Side-chain swaps in a minibinder for an anti-sigma factor antagonist

The starting design is a 76-residue helical minibinder that lays its first and fourth helices against a mostly helical patch of an anti-sigma factor antagonist from Succinatimonas, possibly one domain of that protein. All structures and binding outcomes here are computed predictions, not measurements.

Target sequence: MKITPENFEKYTILTVEGRVDATTAETFYTQTAEFLEKDNKPLLLDFSNLEYISSAGLRSVLKIAKNCQTKHLFFACFALQKPVADVFKFSGFNTIIKIFADKDSAIASLTC

Starting binder sequence: SEESYEEEQARKLMEFFKEIFKLLKEMIKENGLDDDIIFEFFGIKDEEEAFKFAEEDFEAAREKFAELLKFLLNIQ

In silico complex, binder last:
């Protein structure tokens, strides 16, 4: 699993690559939480290269979402591959996590 | 004997449901709540009943999970 940050003036994009599973989910959460604490900006997760997410990974996503909600910061994911999108759908996470088809759609939503 | 694609997919879905249920219990406890709330919310007595409910009607179980997830996200 690899996380690549892009820090923009009004938001942060984290690109998540590979697998978020029981062995990587804590690292995913802690690295993401560090960016939230440091920058205190809207957070977008680029899942275009995320191939797999487990329940441990979904737990990390929910914790990130709650952290953003507490800070009154926008949070969304975008560009989910079908296997990952299916996991979000079957778990019900797609009803509580903002999900966009692509980066441009996610960025456009920030102006609401 | 049977390793049909449909049986494999059903098994994977139930395994995932059990993991999500465990996730919900952990998050309830992290918020200082008793996990009895989840059983009362779903009208069940224990997690074995939740698994039976999901086996019989996965879509209904998913809807209840989504409602509980929304509750957990919104508590202060």
């Amino acid at each position: 699993m690899k996380i690549t940050p892009e820090n923009f003036e009004k938001y942060t994009i984290l690109t998540v690559e590979g697998r978020v599973d029981a062995t990587t989910a804590e690292t995913f959460y802690t690295q993401t939480a560090e960016f939230l604490e440091k920058d205190n900006k809207p957070l977008l997760l680029d899942f275009s290269n995320l191939e797999y997410i487990s329940s441990a990974g979904l737990r990390s996503v929910l914790k990130i979402a709650k952290n953003c909600q507490t800070k009154h910061l926008f949070f969304a994911c975008f560009a989910l591959q079908k296997p990952v999108a299916d996991v979000f759908k079957f778990s019900g996470f797609n009803t509580i996590i903002k999900i966009f088809a692509d980066k441009d759609s996610a960025i456009a939503s920030l102006t609401c | 004997s049977e390793e049909s694609y449909e049986e494999e997919q059903a098994r994977k879905l139930m395994e995932f449901f059990k993991e999500i249920f465990k996730l919900l219990k952990e998050m309830i406890k992290e918020n200082g709540l008793d996990d009895d709330i989840i059983f009362e919310f779903f009208g069940i007595k224990d997690e074995e009943e939740a698994f039976k409910f999901a086996e019989e009607d996965f879509e209904a179980a998913r809807e209840k999970f989504a409602e509980l997830l929304k509750f957990l996200l919104n508590i202060q």

From the binder's first helix, Leu13, Phe16, Ile20, Leu23 and Met27 cover a strip running from target Phe90 to Leu62, while binder Glu26 and Glu30 form salt bridges with target Arg59. From the fourth helix, Leu69 rests on target Phe93 and Ile96, and Leu73 on target Ala65 and Lys66. Each candidate carries swaps made in the current lead, the best design so far. Residues belong to the binder unless marked as the target's.

Problem. Would p.Leu23Ile tighten or loosen the predicted grip on the target?

Solution. Neither, likely. Leucine lies against target Arg59 and Phe93; isoleucine, branching nearer the backbone, keeps Arg59 and trades Phe93 for Ser55. The exchange appears even, and the starting design stays the lead.

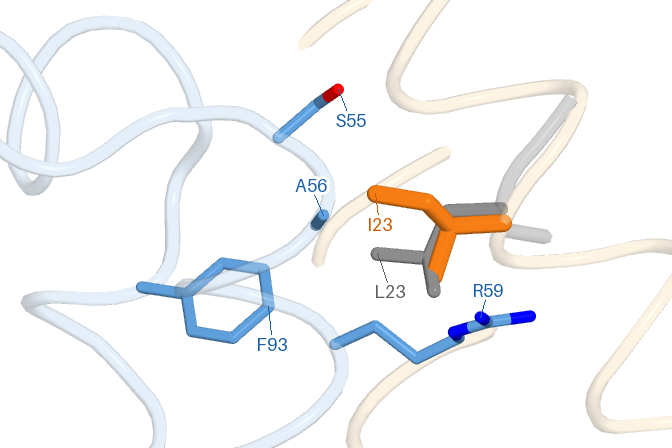
The p.Leu23Ile swap near target Ser55, Arg59 and Phe93, with the old side chain gray, the new one orange and target residues blue. These views use one predicted model apiece and draw its polar contacts as dashes; some don't hold up in repeat predictions, and the text doesn't count them.

Problem. Would the p.Phe16Leu/p.Leu23Ile/p.Ala66Val variant bind better or worse than the current lead?

Solution. Neither; it is predicted to bind about the same. Position 16 moves from target Val87 to Phe90 and Ser91, Ile23 holds only target Arg59, and Val66 presses on target Gly92 and Ile96, which alanine merely grazes. Phe58 and Arg62 leave target Phe90, so gains and losses may cancel. The lead stands.

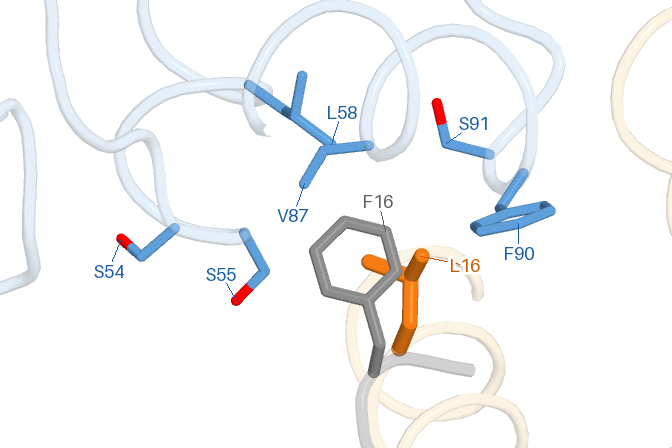
The p.Phe16Leu swap near target Val87, Phe90 and Ser91.

Problem. Is p.Leu23Lys/p.Glu26Phe/p.Arg62Gln expected to keep, gain or lose binding?

Solution. It is likely to lose binding, and is dropped. No reliable pose emerges, so explanations rest on the old contacts. Lys23 would put a positive charge beside target Arg59 just as Phe26 removes a salt bridge to it, and Gln62 shortens a side chain resting on target Phe90. Any of these could contribute.

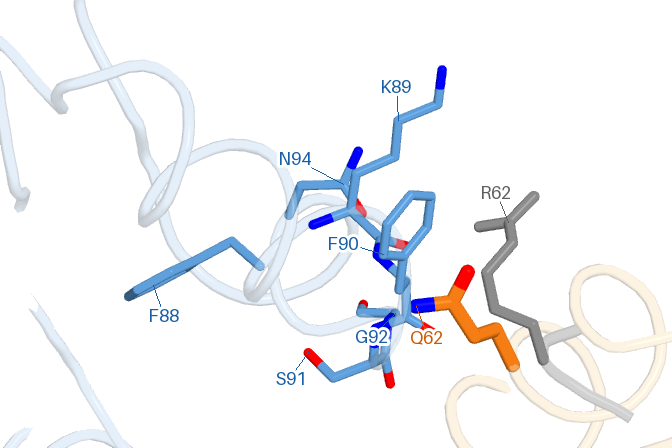
The p.Arg62Gln swap, overlaid on the lead's pose, near target Lys89, Phe90 and Ser91.

Problem. Would p.Asn31Glu/p.Leu72Tyr/p.Ile75Leu tighten or loosen the predicted grip?

Solution. Tighten it greatly, and this candidate becomes the lead. Leu72 offers a backbone hydrogen bond to target Lys66, whereas Tyr72 packs against target Leu62 and Lys66; a flat ring suits both leucine and the hydrocarbon stem of lysine. Glu31, like asparagine, only brushes target Lys66, and Leu75 preserves the backbone bond to it. Ile20, Met27 and Leu69 newly reach target Leu58, Lys63 and Leu62, respectively, while Glu26 loses its salt bridge. Tyrosine is a plausible contributor, but no swap is isolated.

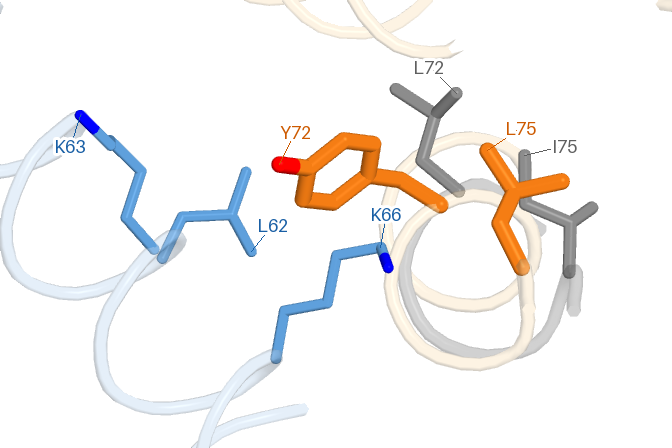
The p.Leu72Tyr/p.Ile75Leu swaps near target Leu62, Lys63 and Lys66.

Problem. Would p.Ile20Leu/p.Arg62Ser/p.Lys70Leu bind better or worse than the current lead?

Solution. Worse, by prediction, so the lead stays. Leu20 adds target Ser91 to its contacts with Ser55 and Leu58, and Leu70 keeps target Ile96. Arg62, however, lies against target Phe90 and hydrogen-bonds to the backbone of target Lys89. Short Ser62 loses the bond and hardly reaches the ring, making it the likeliest cost.

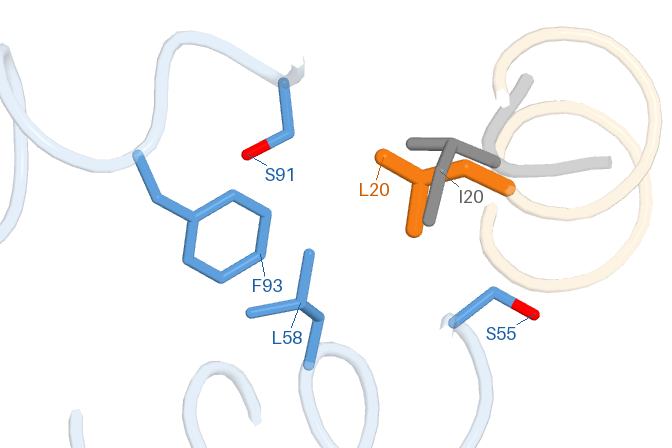
The p.Ile20Leu swap near target Ser55, Leu58 and Ser91.

Problem. Is p.Leu13Ala/p.Leu73Glu/p.Asn74His expected to keep, gain or lose binding?

Solution. It is likely to lose a great deal, and is discarded with no dependable pose. Leu73 nestles among target Leu62, Ala65, Lys66 and Ile96, a largely nonpolar site where burying glutamate should be costly. Ala13 also offers less cover for target Phe90, and His74 replaces a hydrogen-bond partner of target Gln69, so the blame may be shared.

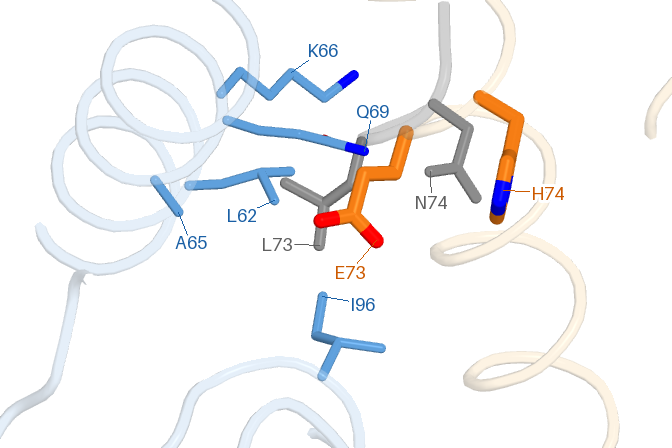
The p.Leu73Glu/p.Asn74His swaps near target Leu62, Ala65, Gln69 and Ile96.

Problem. Would p.Leu23Ile, made in the current lead, tighten or loosen the predicted grip?

Solution. Tighten it, and the swap is kept. Here Leu23 packs only against target Ser55. Isoleucine adds target Arg59, and Ile20 gains target Phe93. What was an even trade in the starting design now seems a net addition: a swap's value depends on its surroundings.

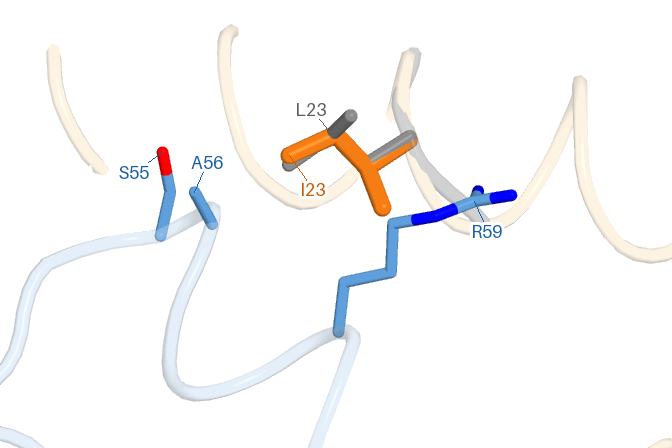
The p.Leu23Ile swap near target Ser55, Ala56 and Arg59.

Problem. Would p.Phe16Leu/p.Ile20Leu/p.Lys70Gln bind better or worse than the current lead?

Solution. Better, by prediction, and all three swaps carry forward. Phe16 packs against target Ser55, Leu58 and Val87, which the smaller leucine only skims. Leu20 exchanges target Phe93 for Ser91, and Gln70 stays on target Ile96 while shedding a charge. These contacts do not clearly explain the gain.

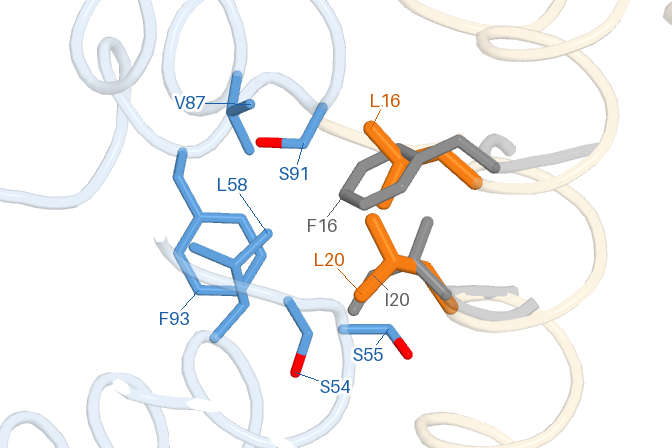
The p.Phe16Leu/p.Ile20Leu swaps near target Ser55, Leu58, Val87 and Ser91.

Problem. Is p.Phe65Leu/p.Ala66Val/p.Asn74Ser expected to keep, gain or lose binding?

Solution. It is likely to lose binding, and the lead holds. Position 65 remains at the fringe of target Ser91, and Val66 settles on target Gly92. Arg62 switches from packing against target Phe90 to bonding with its backbone. Ser74 seems too short to keep asparagine's hydrogen bond to target Gln69, a plausible source of the loss.

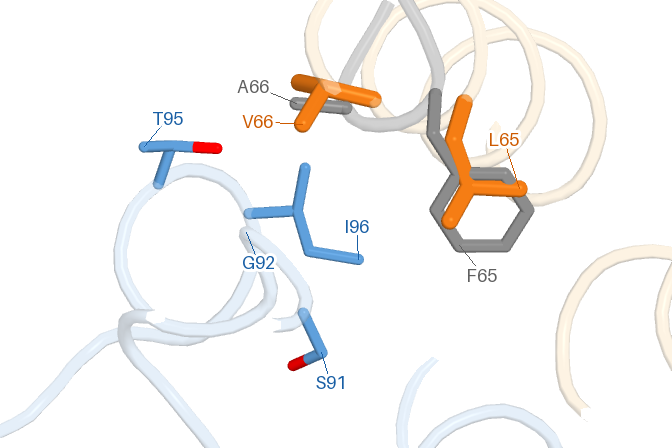
The p.Phe65Leu/p.Ala66Val swaps near target Ser91, Gly92 and Ile96.

Problem. Would p.Met27Thr/p.Glu30Val/p.Leu73Tyr tighten or loosen the predicted grip?

Solution. Loosen it sharply; the candidate has no trustworthy pose and is set aside. Threonine probably cannot span target Arg59, Leu62 and Lys63 as flexible Met27 does. Val30 cannot form the salt bridge to target Arg59, and tyrosine may overfill the site of Leu73. Their separate costs are unknown.

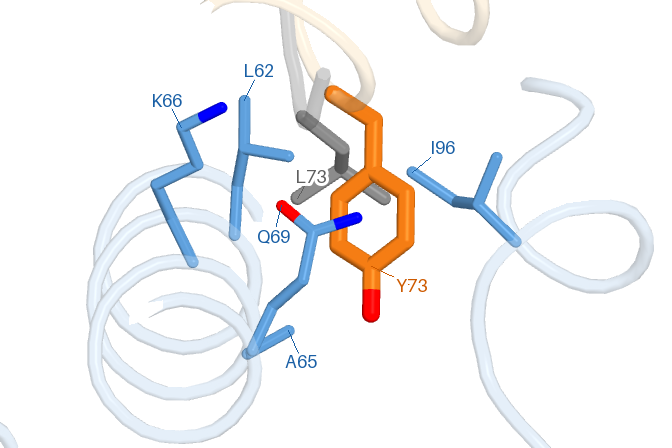
The p.Leu73Tyr swap near target Leu62, Ala65, Lys66 and Ile96.

Problem. Would p.Leu13Lys/p.Ile37Val/p.Leu69Phe bind better or worse than the current lead?

Solution. Worse, by prediction, so it is not adopted. Lys13 still lies on target Phe90, and position 37 stays off the interface. Phe69 keeps leucine's partners, target Leu62, Phe93 and Ile96, but Gln70 and Leu73 both lose target Ile96. The larger ring may push its neighbours away, despite new contacts from Leu16 to target Val87 and Phe90.

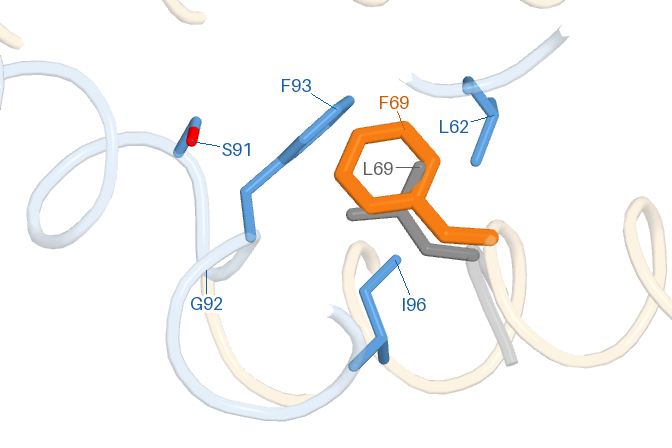
The p.Leu69Phe swap near target Leu62, Phe93 and Ile96.

Problem. Is p.Leu13Lys/p.Leu69Phe/p.Gln70Arg expected to keep, gain or lose binding?

Solution. It is likely to lose binding, leaving the lead unchanged. All three positions keep their partners, with Arg70 on target Ile96, and Arg62 gains target Gly92. The contacts leave the loss unexplained, though Lys13 and Phe69 recur from the previous candidate and are both suspects.

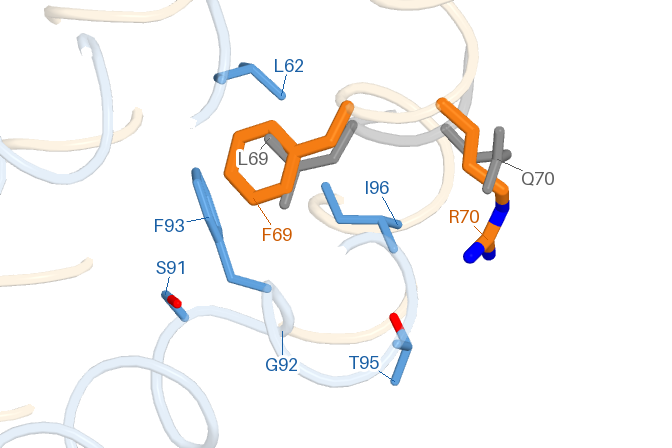
The p.Leu69Phe/p.Gln70Arg swaps near target Leu62, Phe93 and Ile96.

Problem. Would p.Leu24Ile/p.Leu73Thr/p.Leu75Tyr tighten or loosen the predicted grip?

Solution. Loosen it, so the lead stays. Position 24 still only grazes target Leu62, and Tyr75 keeps the backbone bond to target Lys66. Thr73 retains target Leu62 but gives up Ala65, Lys66, Ile96 and a backbone bond to Gln69. The smaller, more polar side chain probably underfills this site.

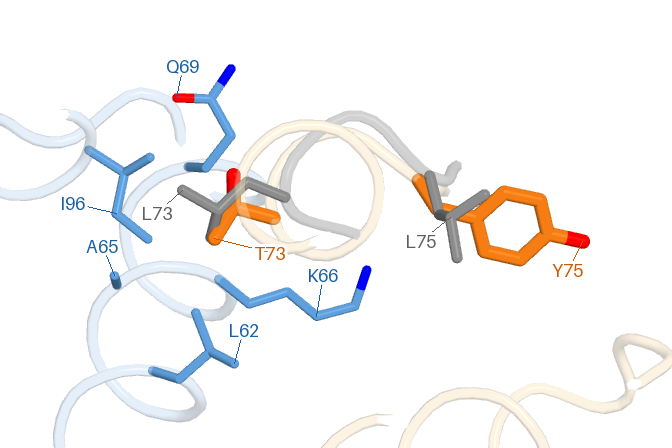
The p.Leu73Thr/p.Leu75Tyr swaps near target Leu62, Ala65, Lys66 and Ile96.

Problem. Would p.Ile38Val bind better or worse than the current lead?

Solution. Neither; predicted binding is about the same, and the lead stands. Position 38, in the second helix, makes no lasting target contact with either side chain. Arg62 picks up target Gly92, without evident benefit.

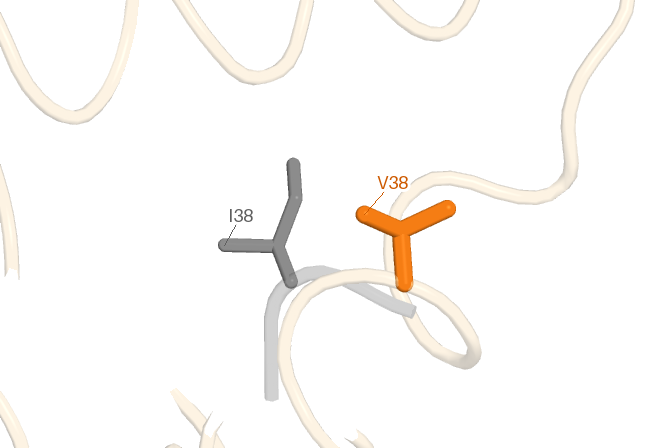
The p.Ile38Val swap, with the old binder overlaid on the new pose and no target residue close enough to draw.

Problem. Is p.Gln9Leu/p.Leu13Lys/p.Ala60Glu expected to keep, gain or lose binding?

Solution. It is likely to gain binding, and becomes the lead. Gln9 has no stable contact, but Leu9 packs against target Phe90, alongside Lys13. Position 60 remains clear of the target. Extra nonpolar cover for the ring is the natural explanation, though not isolated. Lys13 can evidently be accommodated, which shifts suspicion for the earlier losses toward Phe69.

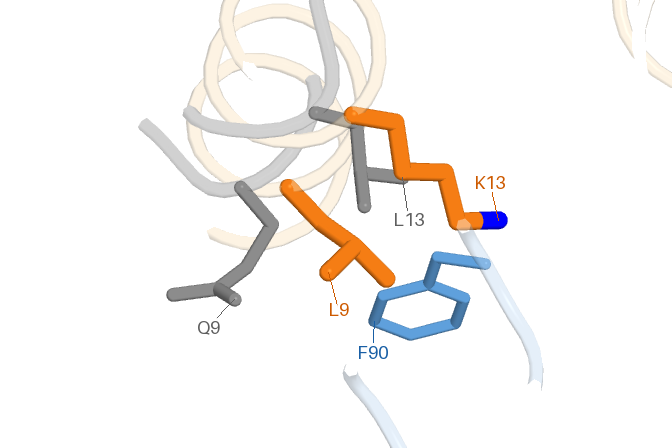
The p.Gln9Leu/p.Leu13Lys swaps near target Phe90.

Problem. Would p.Ala66Val tighten or loosen the predicted grip?

Solution. Neither, likely, and alanine stays. It lightly touches target Gly92, Thr95 and Ile96. Valine packs against target Gly92, but Arg62 stops packing on target Phe90, so one contact seems to replace another.

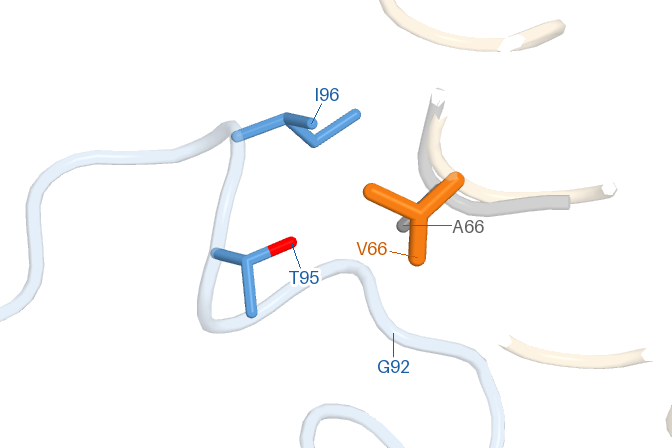
The p.Ala66Val swap near target Gly92, Thr95 and Ile96.

Problem. Would p.Leu20Lys/p.Ala66Val/p.Tyr72Glu bind better or worse than the current lead?

Solution. Far worse, by prediction, with no credible pose, and it is dropped. Since Val66 alone is neutral, the other swaps are the likelier causes. Lys20 would bury a charge where leucine meets target Ser55, Leu58, Ser91 and Phe93. Glu72 removes the ring lying on target Leu62 and Lys66.

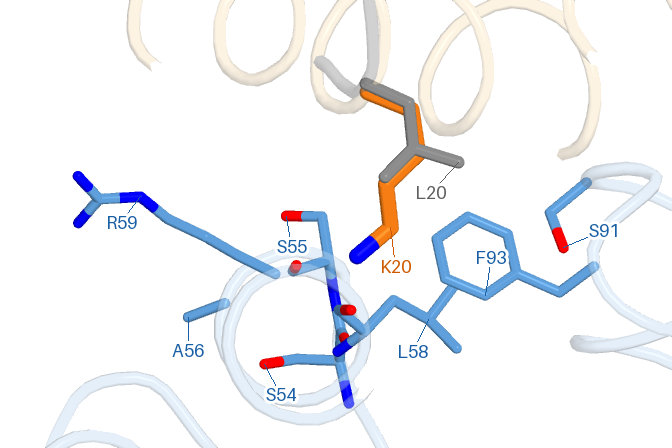
The p.Leu20Lys swap, overlaid on the lead's pose, near target Ser55, Leu58, Ser91 and Phe93.

Problem. Is p.Tyr5Pro/p.Asp34Ser/p.Ala66Val expected to keep, gain or lose binding?

Solution. It is likely to keep it, and the lead is unchanged. Position 5, early in the first helix, and position 34, in a loop, do not engage the target before or after. Val66 repeats its trade, gaining target Gly92 as Arg62 lets go of target Phe90.

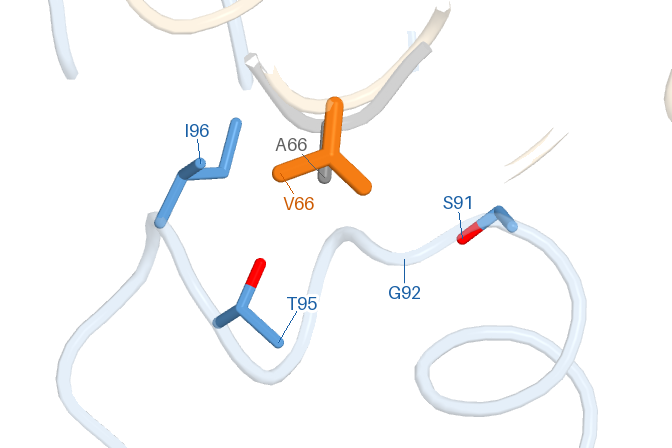
The p.Ala66Val swap near target Ser91, Gly92, Thr95 and Ile96.

Problem. Would p.Leu16Val/p.Glu30Asp/p.Phe65Trp tighten or loosen the predicted grip?

Solution. Loosen it greatly, so the lead stays. Leu16 now packs against target Ser55 and Ser91; valine trades Ser55 for Phe90. Asp30 keeps the salt bridge to target Arg59, and Trp65 adds a hydrogen bond to the backbone of target Ser91. The contacts do not account for so large a loss, though tryptophan's bulk or the weaker helix preference of valine and aspartate might contribute.

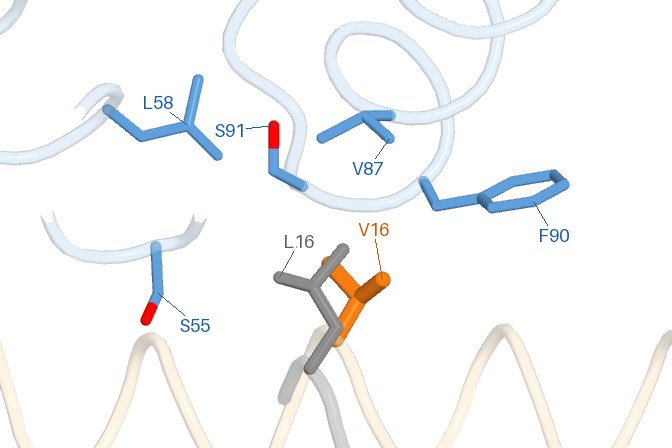
The p.Leu16Val swap near target Ser55, Phe90 and Ser91.

The best design overall is therefore the lead established by p.Gln9Leu/p.Leu13Lys/p.Ala60Glu, which also carries p.Phe16Leu/p.Ile20Leu/p.Leu23Ile/p.Asn31Glu/p.Lys70Gln/p.Leu72Tyr/p.Ile75Leu. It has a confidently modelled interface and is predicted to bind far better than the start.

Final binder sequence: SEESYEEELARKKMELFKELFKILKEMIKEEGLDDDIIFEFFGIKDEEEAFKFAEEDFEEAREKFAELLQFYLNLQ

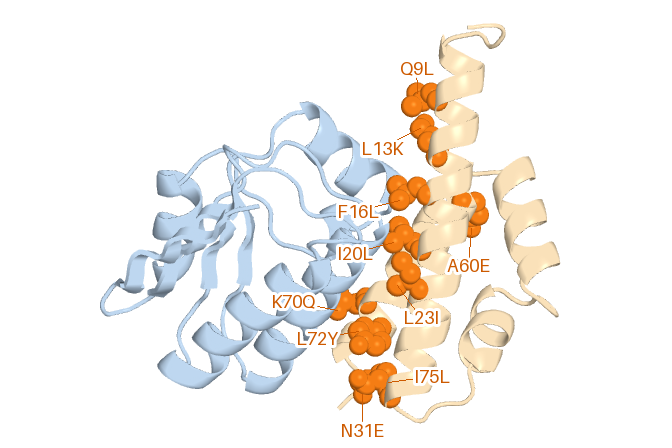
The final complex, with the target pale blue, the binder pale orange and side chains differing from the start as orange spheres.

The predictions favor medium-sized nonpolar side chains at the centre of this interface: Leu16 and Leu20 near target Ser55 and Ser91, Ile23 and Met27 along target Arg59, and Leu69 and Leu73 against target Leu62 and Ile96. At the edges they favor an aromatic Tyr72 over target Leu62 and Lys66, and Leu9 with the long stems of Lys13 and Arg62 around target Phe90. The favored designs also keep polar links from Glu19 to target Ser55, Glu30 to target Arg59, Arg62 to the backbone of target Lys89, Asn74 to target Gln69, and the Leu75 backbone to target Lys66.

The predictions argue against charges at binder positions 20, 23, 72 and 73, aromatic rings at 69 and 73, and shorter side chains at 27, 62, 73 and 74, although these warnings all come from combined swaps. Extra bulk at 66 brings no predicted gain.